# Interface swaps in a minibinder against a four helix bundle protein

The starting design was an 81-residue minibinder that laid its first helix, several strands and adjoining loops against a four helix bundle protein from Candidatus Peribacteria.

Target sequence: MHIRMHEKLIVWQESHKLCVWVYQLTGKFPDRERFGLITQMQRASFSVSANIAEGNRRRTTRDKIRFLNISAASLEEVHSGFFLAKDLQYISLEEFHKTDIFINRVSYLLMRFTIALKNV

Starting binder sequence: SDEEEKKFEKFLDAAFDVLGAEFFMDRNGQLYYEETDDISIEEAIKVFEKALEEFDLDSVEVIFIDKKGKFTKKKVKNKKK

Modelled complex:
């Protein structure tokens, strides 16, 4: 397996920053969402970075990819919740654009990491 | 074509190696670069130009995001073409 050290560090770091941003962003949602969209998005965003960390501790490439796929699925869940938040007007257009860029950056890093693992 | 796709993948790798996480591609294939204190938009354009030349690609469209968050879409062209 030929994985560059900076790629492993970058994907986790950016996923962690995204998680922090999602917690901050959802903190502004209406109280009626406390046990709904807020909880669901925060859990999903935490799962992104947590599953990257779990995959990094796995010994086989197959297991590593399995956890990265879970991260990618959790990221899609965050993305879906974010579009809903925009349509419900819980966030501004500026917040939407910033978050969409951030999600796409993490998605790209996950894809690059997964492809690198498959080519080993 | 498979050949053009391979050239583009090599371009992405080369640009990423220099620009880091602030360079990325969205799900529609749109390229982005977020300006950093270390690498300006002008410097990033030169990185893209060099990579285009190295891998014999004509151009790429990139959305640049400056430090104030302003978006600017530019077509970066291979200077050898």
């Amino acid at each position: 397996m030929h994985i560059r050290m900076h790629e492993k560090l970058i994907v986790w770091q950016e996923s962690h920053k995204l998680c922090v941003w999602v917690y901050q962003l959802t903190g502004k949602f209406p109280d009626r969402e406390r046990f709904g969209l807020i909880t669901q998005m925060q859990r999903a965003s935490f799962s992104v970075s947590a599953n990257i960390a779990e995959g990094n501790r796995r010994r086989t490439t197959r297991d590593k990819i399995r956890f990265l796929n879970i991260s990618a699925a959790s990221l899609e869940e965050v993305h879906s919740g974010f579009f809903l938040a925009k349509d419900l007007q819980y966030i501004s257009l500026e917040e939407f654009h910033k978050t969409d860029i951030f999600i796409n950056r993490v998605s790209y890093l996950l894809m690059r990491f997964t492809i690198a693992l498959k080519n080993v | 074509s498979d050949e053009e796709e391979k050239k583009f993948e090599k371009f992405l790798d080369a640009a990423f190696d220099v620009l880091g996480a602030e360079f990325f591609m969205d799900r529609n294939g749109q390229l982005y670069y977020e300006e950093t204190d270390d690498i300006s938009i002008e410097e990033a354009i030169k990185v893209f130009e060099k990579a285009l030349e190295e891998f014999d690609l004509d151009s790429v469209e990139v959305i640049f995001i400056d430090k104030k968050g302003k978006f600017t879409k530019k077509k970066v062209k291979n200077k050898k073409k």

All structures were modelled, and every statement about binding came from a predicted score for the interface, not from measurement.

On the binder helix, Asp13 formed a salt bridge with target Arg112, while Phe16 lay against target Leu109 and Arg112. Binder Ala21 also touched target Leu109, and Phe24, on the first strand, spanned target Ile101, Asn104, Arg105 and Tyr108. In the following loop, binder Arg27 paired with target Glu76 and hydrogen-bonded to His79.

Each design was built on and compared with the template, meaning the best design so far. Swapped residues always belong to the binder.

## The helix and the loops flanking the first strand

With Ala21 to Ile, Phe23 to Ala and Arg27 to Val, computed binding went down sharply. The binder could not be placed reliably, so its new contacts were unknown. Valine has neither the charge nor the reach to replace arginine at target Glu76 and His79, which may have contributed.

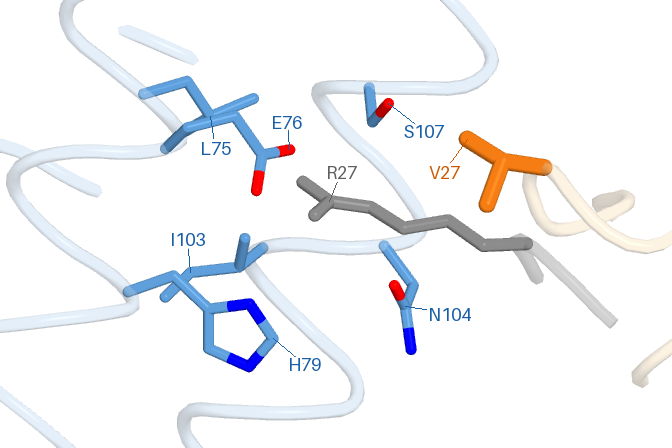
Arg27 to Val near target Glu76 and His79, with the old side chain gray, the new one orange and target residues blue. These views use one predicted model apiece and draw its polar contacts as dashes; the description keeps to bonds found in a majority of the models.

Asp13 to Trp, Phe16 to Ser and Ile65 to Val were computed to be highly unfavorable. No trustworthy pose emerged. The swaps removed both the acid that paired with target Arg112 and the ring that covered target Leu109, plausibly unseating the helix.

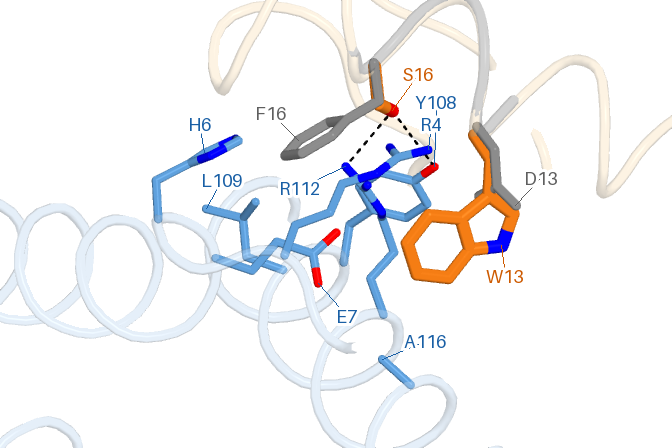
Phe16 to Ser and Asp13 to Trp beside target Tyr108, Leu109 and Arg112.

The design carrying Ala21 to Thr, Phe24 to Trp and Phe71 to Leu was far superior by the score and became the template. Thr21 kept target Leu109, added Glu7 and Ile10, and made a backbone hydrogen bond to Arg105. Trp24 covered only target Arg105 and Tyr108, and Leu71 largely withdrew from target Ile101.

Elsewhere, binder Phe16 reached target Tyr108, and binder Asp17 and Arg27 gained backbone hydrogen bonds to target Arg4 and Asn104, respectively. Binder Glu34 lost its salt bridge to target Arg105, and binder Ile65 left Ile101. Closer seating of the helix and loops may have outweighed those losses, although no swap was isolated.

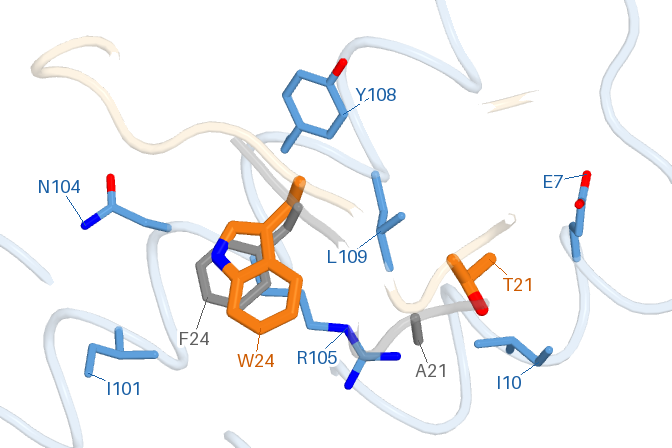
Phe24 to Trp and Ala21 to Thr among target Glu7, Ile10, Arg105, Tyr108 and Leu109.

Asp13 to Thr, Phe16 to Asp and Met25 to Tyr were expected to reduce affinity greatly. The model gave no dependable placement. Threonine could not keep the salt bridge to target Arg112, and aspartate probably suited the hydrophobic surface of target Tyr108 and Leu109 poorly.

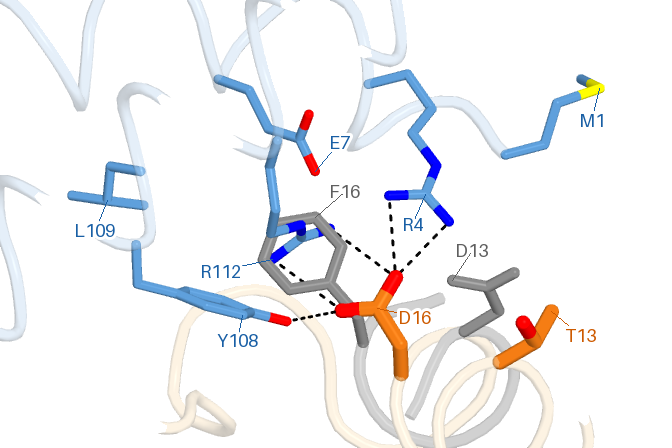
Phe16 to Asp and Asp13 to Thr facing target Tyr108, Leu109 and Arg112.

After Thr21 to Tyr and Tyr32 to Val, computed binding fell steeply, and the pose was uncertain. Tyrosine may have been too bulky for threonine's place among target Glu7, Ile10 and Leu109, while valine may have fallen short of target Ile101, which binder Tyr32 had touched.

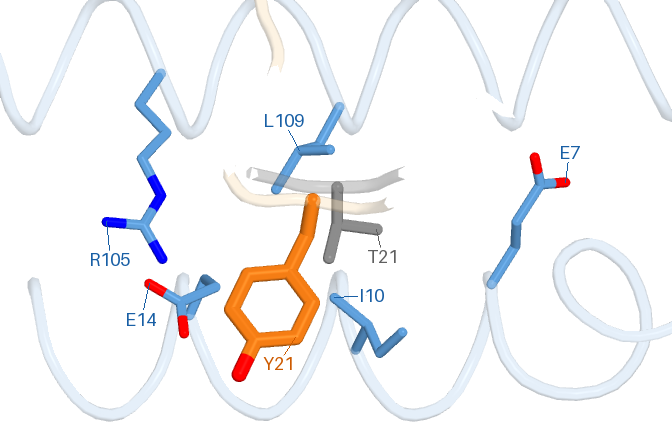
Thr21 to Tyr near target Glu7, Ile10 and Leu109.

Combining Glu22 to Gln, Arg27 to Thr and Leu71 to His gave a design far inferior by the score, without a reliable pose. It removed the charge that had paired with target Arg105 and the long side chain that had bonded to target His79, either of which could have mattered.

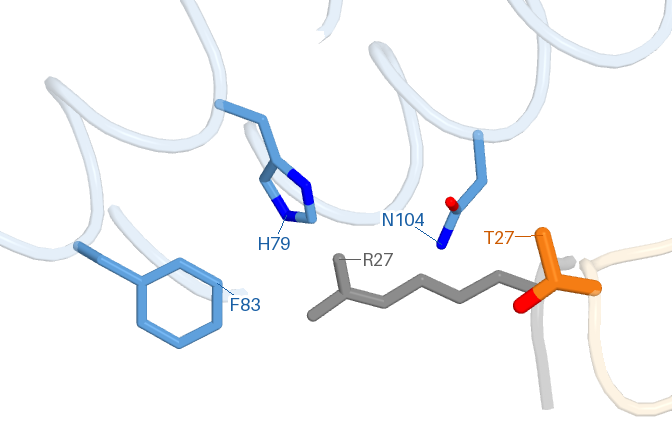
Arg27 to Thr beside target His79, Phe83 and Asn104.

## The helix face and the surroundings of target Arg105

For Asp13 to Gln with Phe16 to His, the computed effect was strongly unfavorable. Gln13 touched target Met1 and held Arg112 through a hydrogen bond in place of the salt bridge. His16 merely grazed target Glu7, leaving the Tyr108, Leu109 and Arg112 patch. A smaller, more polar ring seemed a poor substitute for phenylalanine.

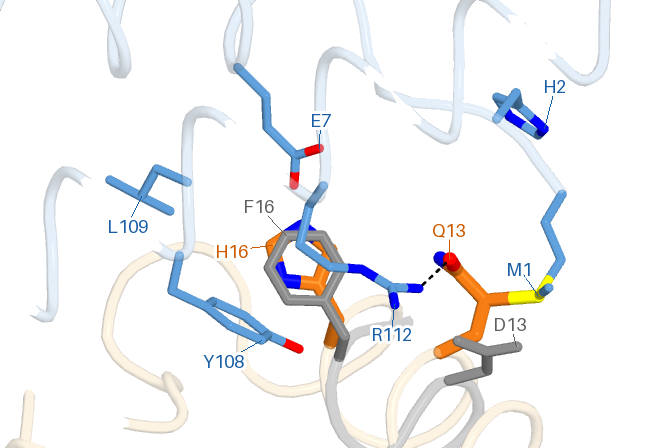
Phe16 to His and Asp13 to Gln with target Met1, Glu7, Leu109 and Arg112.

Leu12 to Val and Leu71 to Phe lowered computed binding. Position 12 stayed at the fringe of target Tyr108 and Arg112, and the restored Phe71 again met target Ile101. Binder Asp17, however, lost its backbone hydrogen bond to target Arg4, suggesting that contact at one edge came at a cost to the other.

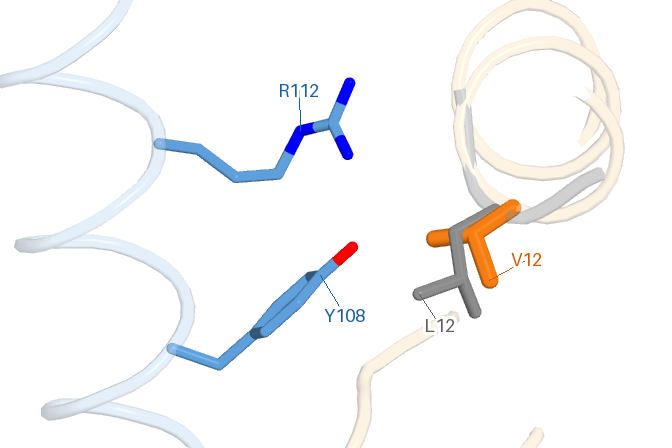
Leu12 to Val next to target Tyr108 and Arg112.

The pair Asp17 to Tyr and Tyr32 to Arg was expected to weaken affinity severely. No convincing complex was predicted. Arginine put a charge where a ring had met hydrophobic target Ile101, and the bulky Tyr17 may have disturbed the backbone bond to target Arg4.

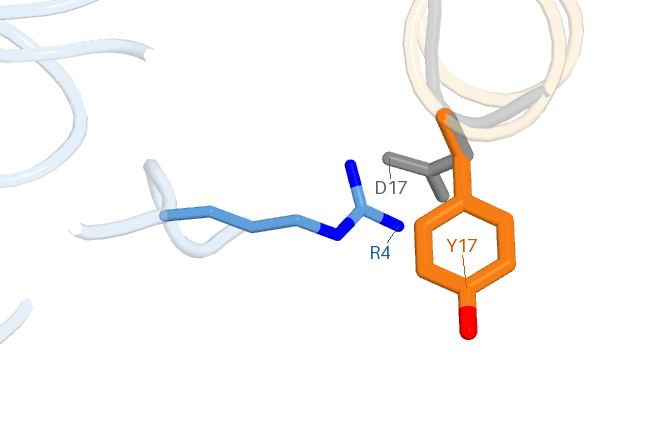
Asp17 to Tyr near target Arg4, with the variant laid onto the template's pose.

With Phe16 to Asn, Glu22 to Gln and Tyr32 to Phe, the design scored far below the template. Asn16 hydrogen-bonded to target Tyr108 but gave up Leu109 and Arg112. Gln22 only brushed target Arg105, and Phe32 lost target Ile101. Binder Asp17 and Thr21 also released target Arg4 and Glu7, respectively. A new salt bridge from binder Glu9 to target Arg112 evidently did not compensate.

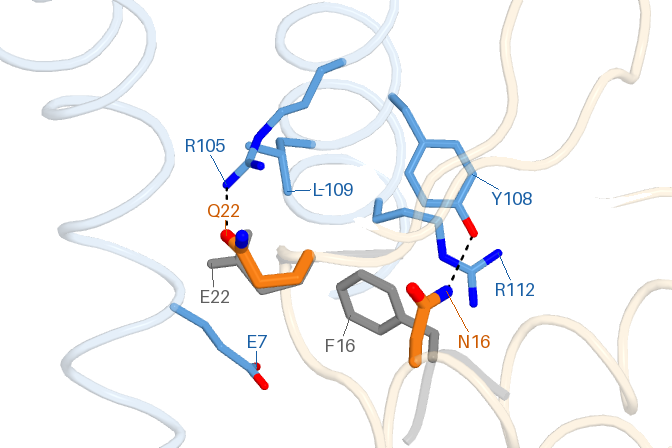
Phe16 to Asn and Glu22 to Gln with target Arg105, Tyr108, Leu109 and Arg112.

Glu22 to Lys and Glu34 to Gln raised computed binding, and this design became the template. The local contacts did not explain the result: Lys22 replaced a salt bridge with a like charge near target Arg105, and Gln34 lost an already marginal contact there. Binder Phe16 gained target Glu7, however, and binder Trp24 gained target Ile101, so a shift in seating may have been responsible.

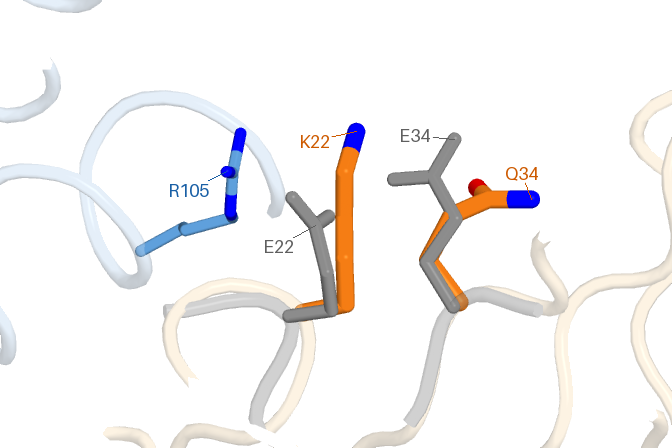
Glu22 to Lys and Glu34 to Gln around target Arg105.

## The strands and the rim of the interface

Met25 to Ala and Leu71 to Trp together were computed to be very unfavorable. Ala25 still touched target Tyr108, though with less side chain to offer. Trp71 reached target Ile101 while binder Tyr32 lost it, perhaps because the two rings competed for space.

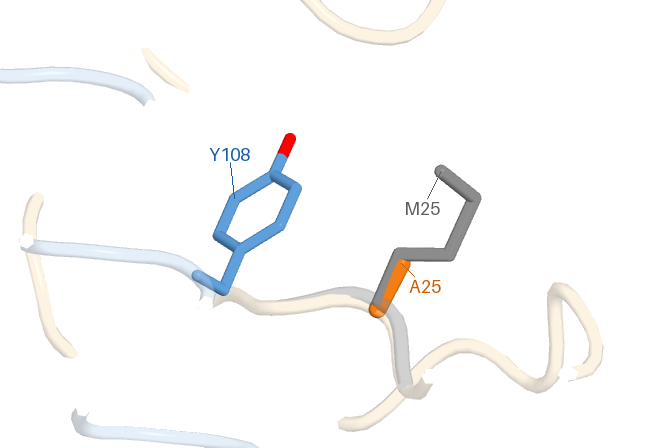
Met25 to Ala against target Tyr108.

A design with Leu12 to Gln, Asp17 to Pro and Leu71 to Met was inferior by the score. Gln12 gained a hydrogen bond to target Tyr108, and Met71 met target Ile101. Proline, which tends to distort helices, kept neither of Asp17's bonds to target His2 and Arg4. Binder Asp13 also left target Met1, and binder Phe16 and Thr21 left Glu7, suggesting a looser hold near the target's N-terminus.

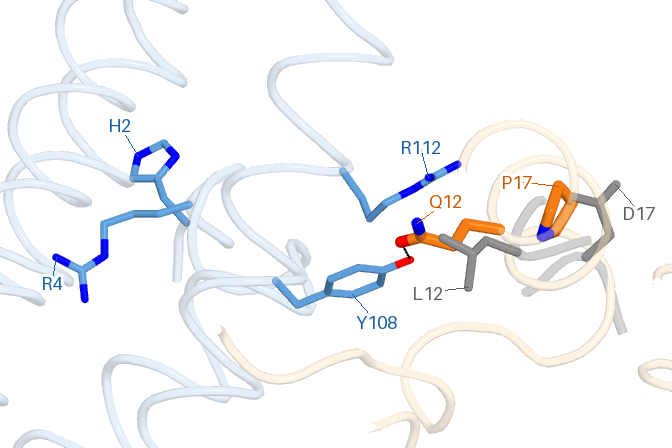
Leu12 to Gln and Asp17 to Pro with target His2, Arg4, Tyr108 and Arg112.

Following Phe16 to Glu, Thr21 to Leu and Arg27 to Leu, computed binding dropped markedly, with no secure placement. Glutamate introduced an acid where phenylalanine had touched target Glu7 and Leu109, and Leu27 could not reproduce the polar side-chain bonds to target Glu76, His79 and Asn104. Both were plausible costs.

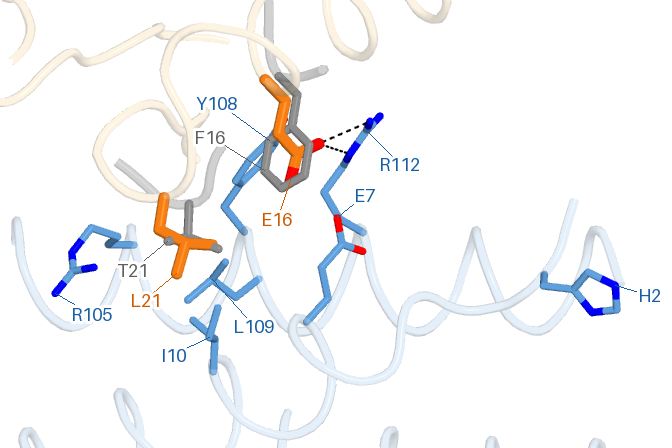
Phe16 to Glu and Thr21 to Leu among target Glu7, Ile10, Tyr108 and Leu109.

The swaps Thr21 to Asn, Lys22 to Asn and Tyr32 to Leu were expected to cut affinity substantially. The pose remained unresolved. Asparagine lacks threonine's methyl group and may have fitted less well against target Ile10 and Leu109, but the ring that met target Ile101 was also gone.

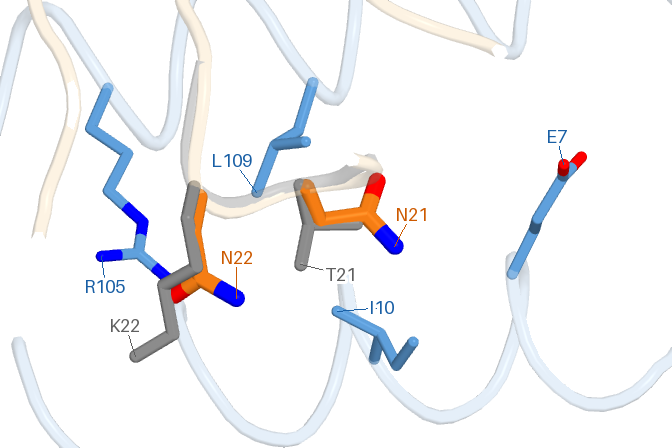
Thr21 to Asn and Lys22 to Asn near target Glu7, Ile10, Arg105 and Leu109.

Met25 to Ile with Arg27 to Phe proved much inferior by the score. Ile25 retained target Tyr108, whereas Phe27 lost target Glu76 and His79 and only skimmed Asn104. Binder Phe16 also slipped from target Glu7. Loss of arginine's polar network was the likeliest explanation.

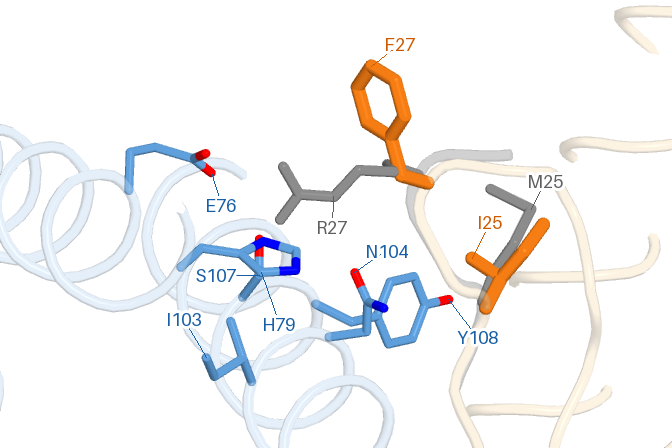
Arg27 to Phe and Met25 to Ile with target Glu76, His79, Asn104 and Tyr108.

Asp26 to Ser, Tyr32 to Gln and Leu71 to Pro sent computed binding far down. Ser26 kept target Asn104, but Gln32 left target Ile101, and Pro71, a poor strand former, made no lasting contact. Binder Trp24 and Ile65 picked up target Asn104 and Ile101, respectively, while binder Thr21 lost target Glu7 and its backbone bond to Arg105. The sheet may have shifted at the loop's expense.

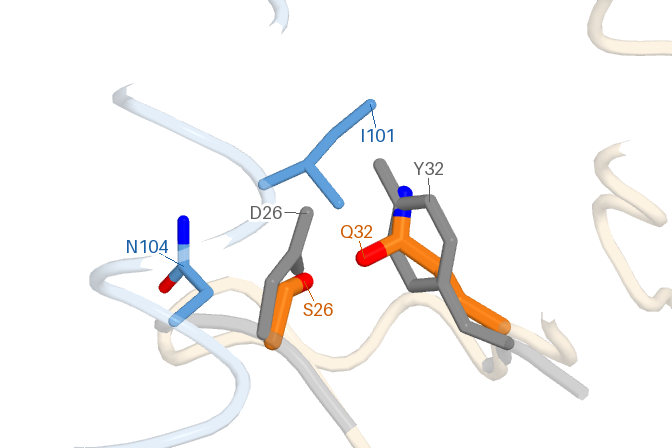
Asp26 to Ser and Tyr32 to Gln beside target Ile101 and Asn104.

## The interface as a whole

The best design carried Ala21 to Thr, Glu22 to Lys, Phe24 to Trp, Glu34 to Gln and Phe71 to Leu. It was far superior to the start by the score, and its interface was predicted with confidence.

Final binder sequence: SDEEEKKFEKFLDAAFDVLGTKFWMDRNGQLYYQETDDISIEEAIKVFEKALEEFDLDSVEVIFIDKKGKLTKKKVKNKKK

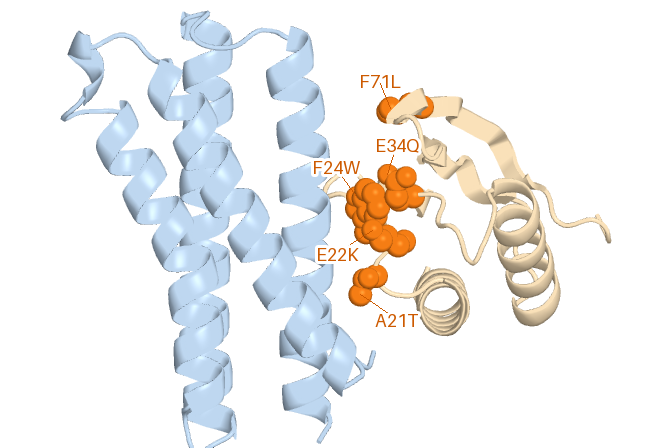
The whole final complex, with the target pale blue, the binder pale orange and side chains that differ from the start as orange spheres.

Because swaps always came in groups, the preferences at single positions remained inferences. On the binder helix, the predictions favored a hydrophobic ring at 16 over target Tyr108, Leu109 and Arg112, flanked by aspartates at 13 for target Arg112 and at 17 for target His2 and Arg4. In the loops, they favored a compact threonine at 21 against target Glu7, Ile10 and Leu109, and arginine at 27 for target Glu76, His79 and Asn104. On the strands, binder Trp24, Met25 and Tyr32 supplied large side chains to cover target Ile101 and Tyr108.

A salt bridge to target Arg105 was dispensable, and designs that restored packing at binder position 71 did not score better. The predictions disfavored designs with a polar or charged residue at binder position 16, anything larger than threonine at 21, an uncharged residue at 27, a replacement for Tyr32, or proline at 17 or 71.